# Shaping a minibinder against a bacterial nucleotidyltransferase

The binder covered a largely helical surface of its target, a bacterial nucleotidyltransferase. Exposed leucine, valine and phenylalanine side chains lay there among many charged and polar ones, and the 84-residue minibinder met them with two helices and the loop between. All structures and binding effects described here were computed, and would need experiments to confirm them.

Target sequence: MTTVRESFGKALGRLEEALQAPTSDLARDASIQRFEFTFELAWKSVKAAAVPEGLECASPRSCLRLALSQSWISDEAIWLAMLDDRNRASHTYDEKLAEQLYSRLPGYLPALRQLQAALPT

Starting binder sequence: GEEEQKAILERFKGFIKEAIIRYITEFSGKDSQAFIDLFIQHVDAIGELAKAALSGKASAAELEAMMKKIEEDLDKGLEEAKKQ

The two are predicted to dock like this:
């Protein structure tokens, strides 16, 4: 059975792959969906990793704070920017906002990779 | 032709937006691995559709069939996952 951590790694790989493709409206919108899903699995992976440590978190923000406290992530500002983008990406009626989000996604990859590598087990 | 391809690309943009909305309404707050696995498959299928559309090799009929299958697979998978 696939764990949430394994699913996070797969989603991150798919996001990385999508961002290497040539830019277009379709590639952009598909990459935004992959980002939404990858971010969701990132904080759910923190939630799952917290249980064996005797810790818990139940929301994206609380799981980000927990990950910081465990040194699984280090750049709080970029993670809060990702959370803000995740909260806004569902309103994709504005092409300019979608383009701005798309342009930020490559900059998020190092932080996502850091978490993937740092999670216990 | 050109009008046919333009129409299918517009339908695909709408399809992606609906997929994001469905993700938010159906997946957000779920912790079940069944939901996670379902949405991994959904994201993969969307990626394959995007590749096919951008390649220029897939016909409008093939792209439409892929979109229909993605919707059917998601609906079926959601019914299965909700039983858990």
């Amino acid at each position: 059975m696939t764990t949430v951590r394994e699913s996070f790694g797969k989603a991150l790989g798919r996001l990385e792959e999508a961002l290497q493709a040539p830019t277009s409206d379709l590639a952009r919108d598909a990459s935004i969906q992959r980002f939404e899903f990858t971010f969701e699995l990132a904080w759910k992976s923190v939630k799952a990793a917290a249980v064996p440590e005797g810790l818990e978190c139940a929301s994206p923000r609380s799981c980000l704070r927990l990950a910081l406290s465990q040194s699984w992530i280090s750049d709080e500002a970029i993670w809060l920017a990702m959370l803000d983008d995740r909260n806004r990406a569902s309103h994709t009626y504005d092409e300019k906002l979608a383009e701005q989000l798309y342009s930020r996604l490559p900059g998020y990859l190092p932080a996502l990779r850091q978490l993937q590598a740092a999670l216990p087990t | 032709g050109e009008e046919e391809q333009k129409a299918i690309l517009e339908r695909f943009k709408g399809f992606i937006k609906e997929a994001i909305i469905r993700y938010i309404t159906e997946f957000s707050g779920k912790d079940s691995q069944a939901f996670i696995d379902l949405f991994i498959q959904h994201v993969d299928a969307i990626g394959e559709l995007a590749k096919a559309a951008l390649s220029g090799k897939a016909s409008a009929a093939e792209l439409e069939a892929m979109m229909k299958k993605i919707e059917e697979d998601l609906d079926k998978g959601l019914e299965e996952a909700k039983k858990q």

Each step mutated the running best, initially the starting binder, and was compared with it.

## Step 1: F39R

F39R, in the binder's second helix, was predicted to weaken binding. Phe39 had rested against the target's Phe37, and with arginine the complex could not be modelled reliably. Replacing an aromatic ring with a charge probably spoiled a hydrophobic contact, and Phe39 stayed.

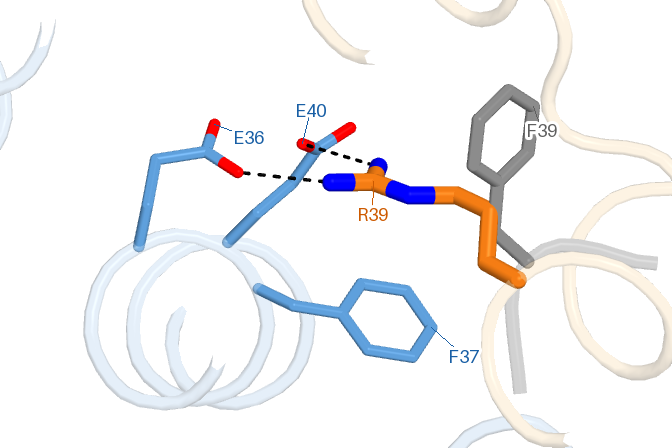
F39R beside target Glu36, Phe37 and Glu40, with the old side chain in gray, the new one in orange and target residues in blue. Only one of the repeated predictions is pictured each time, with dashes for its possible hydrogen bonds; some don't hold up in repeat predictions, and the text doesn't count them.

## Step 2: Y23A

With Y23A in the first helix, the design was expected to be a weaker binder. Tyr23 had lain against the target's Phe37 and Glu40, hydrogen bonding to the latter. The variant had no dependable placement and was dropped. Alanine may have suffered from offering neither broad packing nor a polar group.

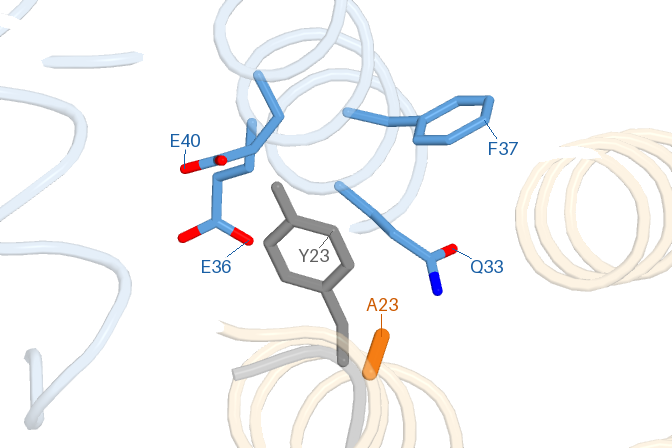
Y23A with target Gln33, Glu36, Phe37 and Glu40.

## Step 3: I40Q

I40Q, in the second helix, was predicted to strengthen binding greatly. Isoleucine had touched the target's Ser7 and Phe37. Glutamine kept the Phe37 contact, reached Lys10 and hydrogen bonded to the backbone of Ser7, while binder Val43 gained contact with target Gln33. A side chain with a polar tip seemed to suit this border between hydrophobic and polar surface. The variant became the running best.

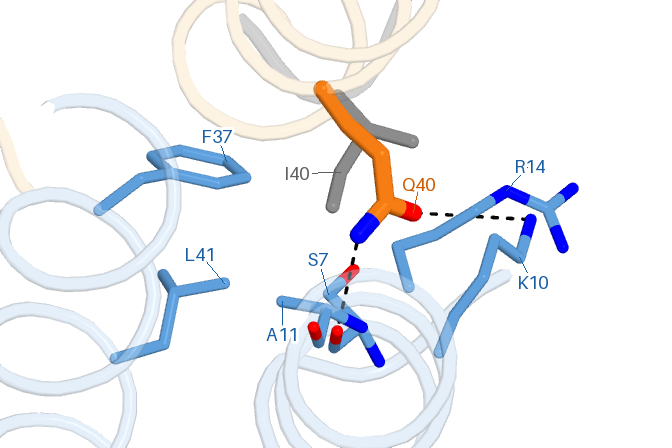
I40Q with target residues including Ser7, Lys10 and Phe37.

## Step 4: K13N, I20Y and I36F

The variant combining K13N and I20Y in the first helix with I36F in the second was predicted to bind much more weakly. Binder Lys13 had formed a salt bridge with target Glu95, Ile20 had grazed the surface around target Gln33 and Thr92, and Ile36 had sat against target Val4 and Leu41. No trustworthy complex emerged. The lost charge or either bulky ring could have been responsible, and all three mutations were discarded.

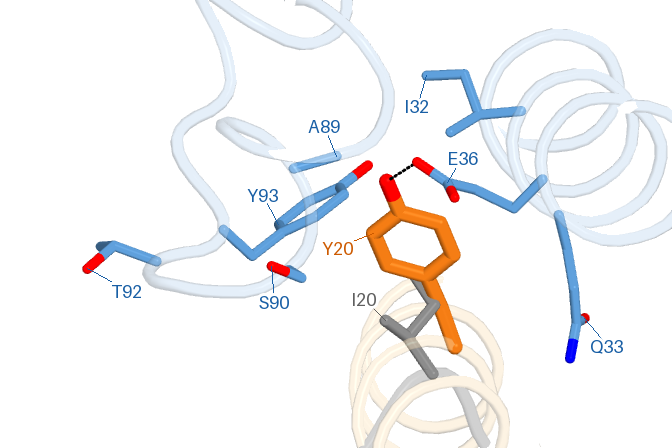
I20Y with target residues including Gln33, Glu36, Ala89 and Thr92.

## Step 5: I36M

On its own, I36M was predicted to be very harmful. The binder's Ile36 had nestled against target Val4 and Leu41, whereas the methionine variant could not be placed with confidence. This hydrophobic spot may prefer a compact, branched side chain to a long, flexible one. Isoleucine was retained.

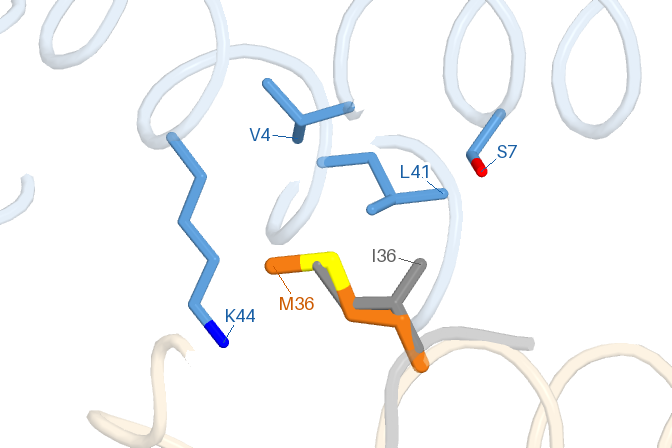
I36M near target Val4, Ser7, Leu41 and Lys44.

## Step 6: Q40M

Q40M was expected to give a weaker binder. Methionine spread across target Ser7, Lys10, Ala11, Arg14 and Phe37, but gave up glutamine's hydrogen bond to the Ser7 backbone. Binder Asp31 also lost its salt bridge to target Lys44, and Val43 its contact with target Gln33. Wider packing apparently did not repay these losses, so Gln40 stayed.

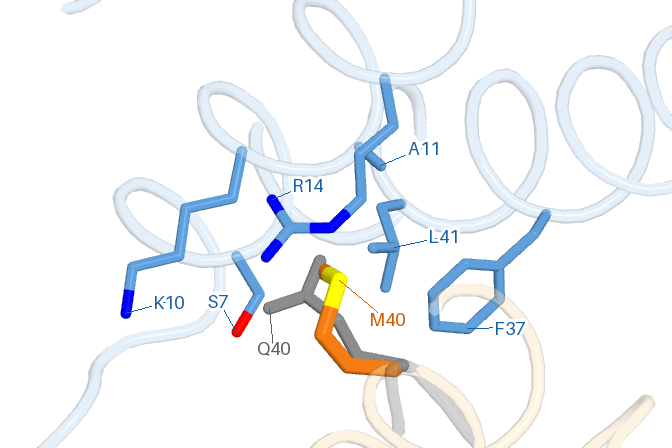
Q40M among target Ser7, Lys10, Ala11, Arg14, Phe37 and Leu41.

## Step 7: L54D

With L54D, far along the second helix, the design was predicted to bind much more tightly. Leucine had leaned on the target's Leu26; aspartate instead hydrogen bonded to Ser24 in a target loop. Binder Ala50 now met target Leu26, and binder Ile46 reached target Ala30. The likely benefit was a polar anchor at the edge of the site, gained while Leu26 remained covered. Asp54 joined Gln40 in the running best.

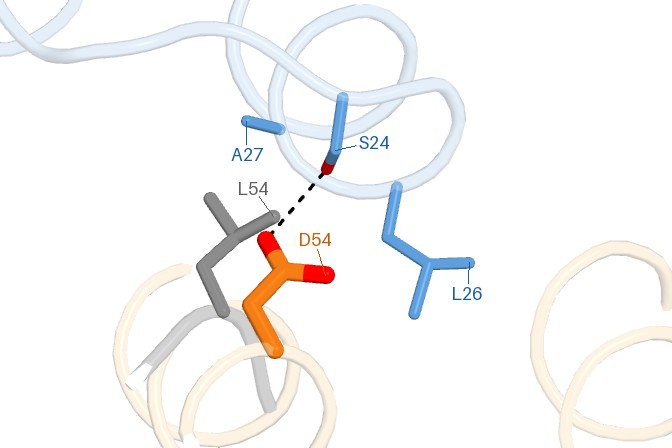
L54D beside target Ser24, Leu26 and Ala27.

## Step 8: K13Y, K17R and E18S

Together, the first-helix mutations K13Y, K17R and E18S were predicted to weaken binding. Binder Lys13 and Lys17 had formed salt bridges with target Asp25 and Glu95, respectively, and Glu18 had hydrogen bonded to target Tyr93. Afterwards, Tyr13 lay against target Asp29 and Tyr93, Arg17 against target Ser90 and Tyr93, and Ser18 had no lasting partner. Trading charge pairs for packing probably suited this acidic patch poorly, though no single mutation could be blamed. None was kept.

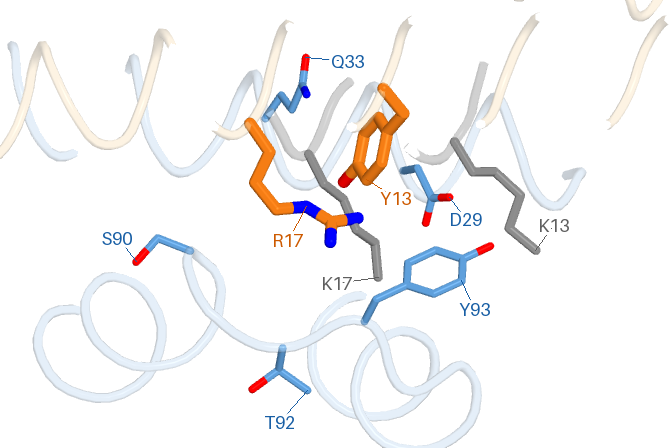
K17R and K13Y near target Asp29, Ser90 and Tyr93, with the old binder overlaid on the new pose.

## Step 9: I20W, Q40M and V43W

A design carrying I20W, Q40M and V43W, spread over both helices, was expected to be a weaker binder. Trp20 added target Glu36 and Phe37 to isoleucine's Gln33 contact, Met40 added target Ser7 and Ala11, and Trp43 remained on target Gln33 and Phe37. Elsewhere, binder Tyr23 lost a hydrogen bond to the target's Glu36 backbone, Ile24 left target Ser90, and Phe27 left target Phe37. The extra bulk may have displaced these neighbours, although Q40M alone had already been unfavorable. The running best was unchanged.

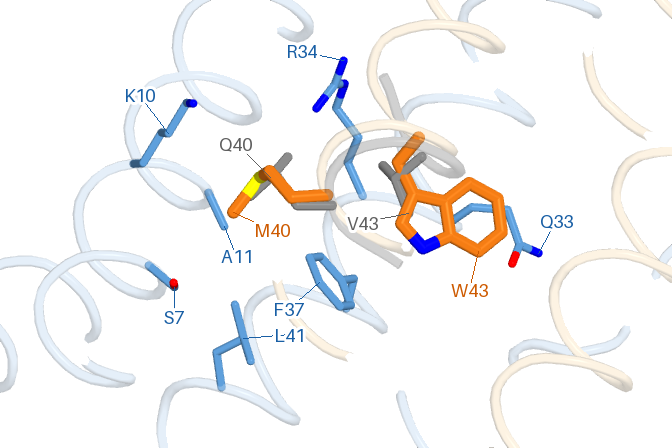
Q40M and V43W with target residues including Ser7, Lys10, Gln33, Arg34 and Phe37.

## Step 10: I20Q

I20Q was predicted to be harmless but no help. Like the binder's isoleucine, glutamine touched target Gln33, and it added packing and a hydrogen bond with target Thr92. That bond may only have repaid the cost of taking an amide out of water. Ile20 stayed.

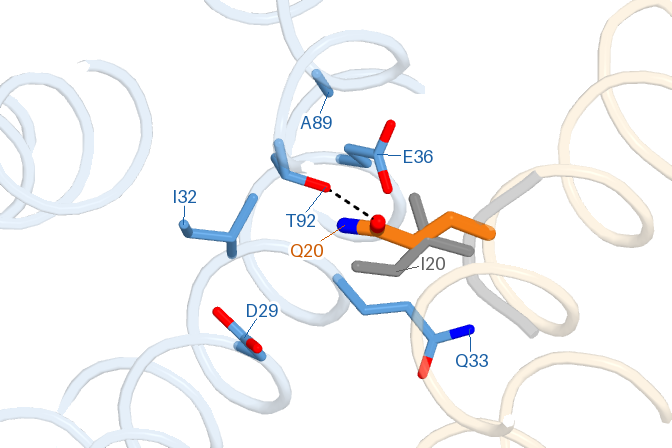
I20Q with target residues including Asp29, Gln33 and Thr92.

## Step 11: Y23S

Y23S was predicted to be helpful. In the running best, Tyr23 had pressed against target Glu36 and Phe37 and hydrogen bonded to their backbone. Serine bonded to target Gln33 instead. Binder Lys17, Glu18 and Ile20 gained packing with target Thr92, Tyr93 and Asp29, respectively, although Asp31 lost its salt bridge to target Lys44.

Since alanine had fared worse here, the hydroxyl plausibly mattered more than small size alone, though alanine was tested in an earlier design. Ser23 was carried forward.

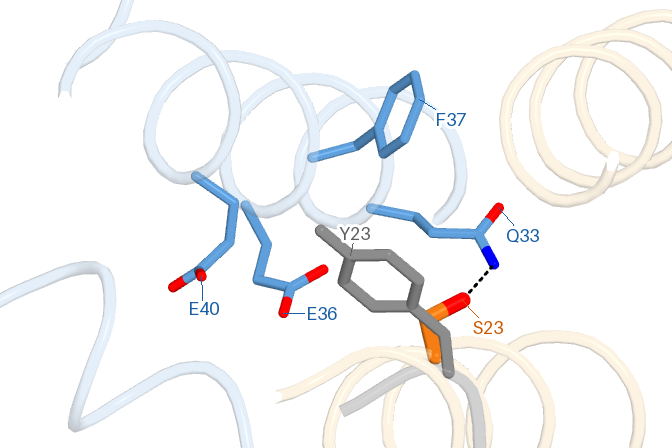
Y23S beside target Gln33, Glu36, Phe37 and Glu40.

## Step 12: F12V, I36V and I46V

With F12V in the first helix and I36V and I46V in the second, the design was predicted to bind more tightly. Val12 kept phenylalanine's contact with target Leu26. Val36 held target Leu41 but released Val4, and Val46 held target Gln33 but released Ala30. Binder Lys13 gained a salt bridge to target Glu95, while Leu9 lost touch with target Leu26.

These mostly reduced contacts did not readily explain the gain, and no one valine could be credited. All three entered the running best.

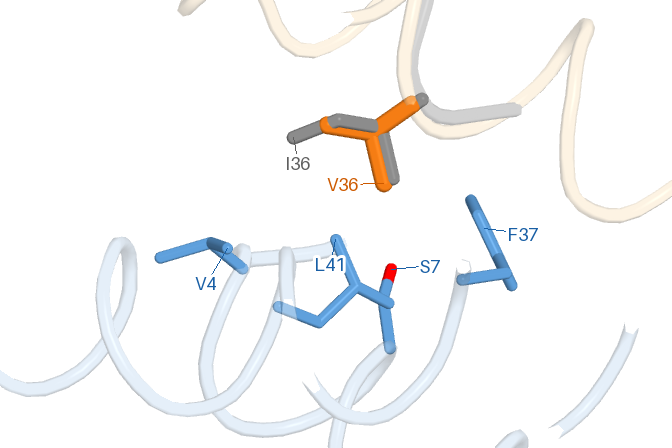
I36V near target Val4, Ser7, Phe37 and Leu41.

## Step 13: K13H

K13H was predicted to leave binding about the same. Lysine had formed salt bridges with target Asp25 and Glu95, but also sat near the like charge of target Arg28. Histidine rested on target Asp25 and Leu26 and hydrogen bonded to Asp29. The new bond and the relief of repulsion may have offset the lost bridges. Lys13 was retained.

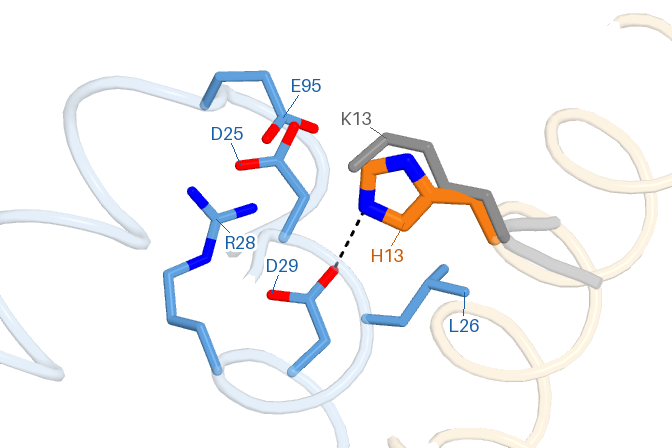
K13H among target Asp25, Leu26, Arg28, Asp29 and Glu95.

## Step 14: S28D

The loop mutation S28D was predicted to be neutral. The binder's serine had only brushed target Glu40 and Arg86, and aspartate made no consistent contact. With little apparently at stake here, the running best kept Ser28.

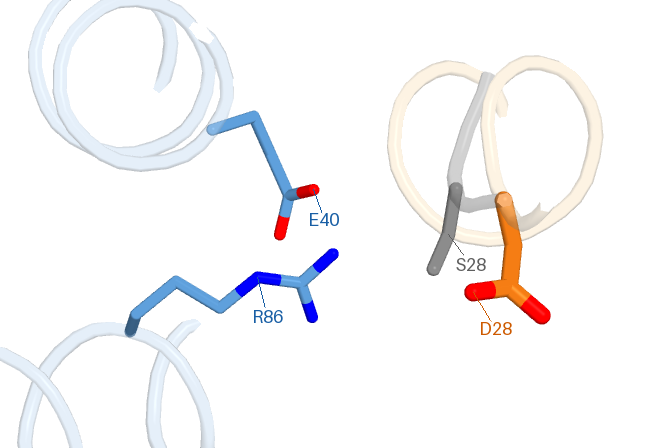
S28D with target Glu40 and Arg86.

## Step 15: F27N

F27N, at the end of the first helix, was expected to give neither a stronger nor a weaker binder. Phenylalanine had covered target Phe37, Glu40, Leu41 and Lys44, whereas Asn27 made only a backbone hydrogen bond with Lys44. The contacts did not explain why losing so much packing cost so little. The mutation was not adopted.

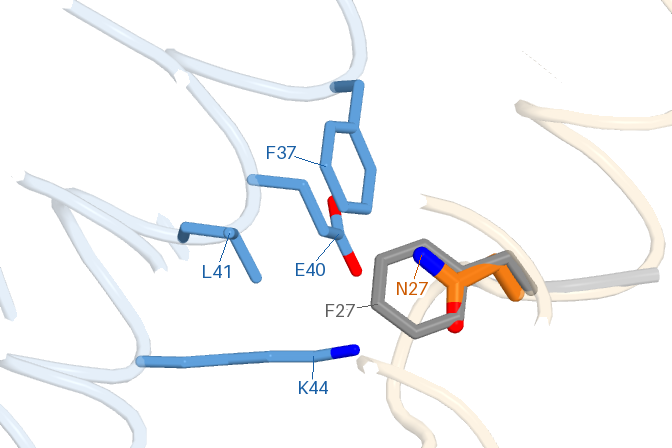
F27N beside target Phe37, Glu40, Leu41 and Lys44.

## Step 16: I24R

With I24R in the first helix, the design was predicted to bind about as tightly as before. Isoleucine had touched target Glu36, Ala89 and Ser90. Arginine instead lay along target Arg86, hydrogen bonding to its backbone and to Asn87. Repulsion between the two arginines may have cancelled the benefit, and Ile24 remained.

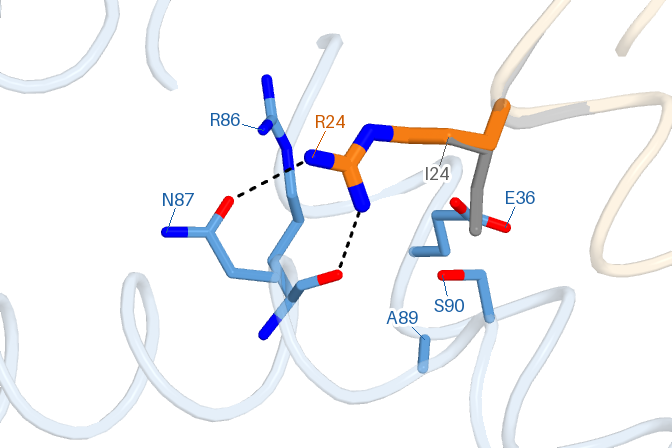
I24R with target Glu36, Arg86, Asn87, Ala89 and Ser90.

## Step 17: I24Y

I24Y was predicted to make little difference to binding. Tyrosine kept the contacts with target Glu36 and Ser90 and exchanged Ala89 for Arg86, while binder Ile21 reached target Ser90. The position seemed to tolerate quite different side chains, and the running best kept isoleucine.

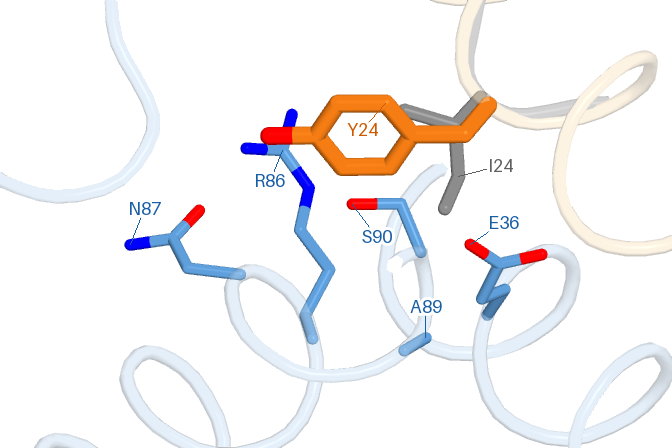
I24Y with target Glu36, Arg86, Asn87, Ala89 and Ser90.

## The best design

The variant from step 12 ranked highest in the series and was expected to be a much stronger binder than the start. It carried F12V, Y23S, I36V, I40Q, I46V and L54D, and its interface was modelled with confidence.

Final binder sequence: GEEEQKAILERVKGFIKEAIIRSITEFSGKDSQAFVDLFQQHVDAVGELAKAADSGKASAAELEAMMKKIEEDLDKGLEEAKKQ

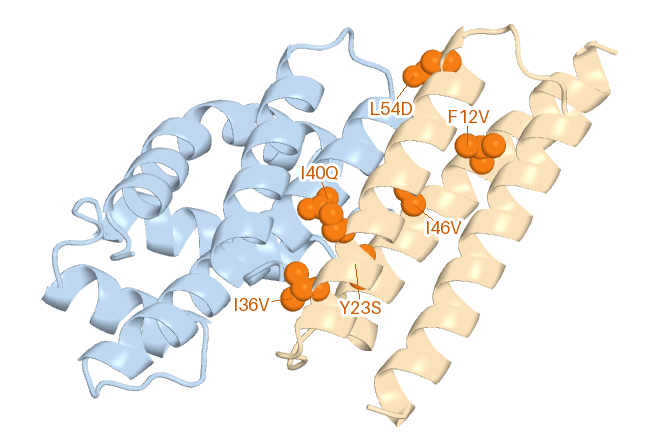
The whole final complex, with the target in pale blue, the binder in pale orange and side chains that differ from the start as orange spheres.

## What this target wants from a binder

The predictions favored hydrophobic cover for the target's Phe37 and Leu41, supplied by an aromatic ring at binder position 39, valine at 43 and a compact, branched residue at 36. Modest nonpolar side chains at binder positions 12, 16 and 50 covered the target's Leu26.

Around these patches, the predictions favored well-placed polar groups. Glutamine at binder position 40 and aspartate at 54 gave the largest gains, and serine at 23 added another. In the final model, Asp54 and Ser23 hydrogen bonded to target Ser24 and Gln33, while Gln40 lay against target Lys10 and Phe37 without its earlier backbone bond. Binder Lys13 and Lys17 paired with the acidic patch of target Asp25, Asp29 and Glu95, although histidine served about equally at 13. Binder positions 20, 24, 27 and 28 tolerated the single mutations tried.

The predictions argued against arginine at binder position 39, alanine at 23 and methionine at 36 or 40, as well as the combinations that introduced large aromatic residues. Overall, they favored compact packing with polar partners at its borders over simply touching more of the target.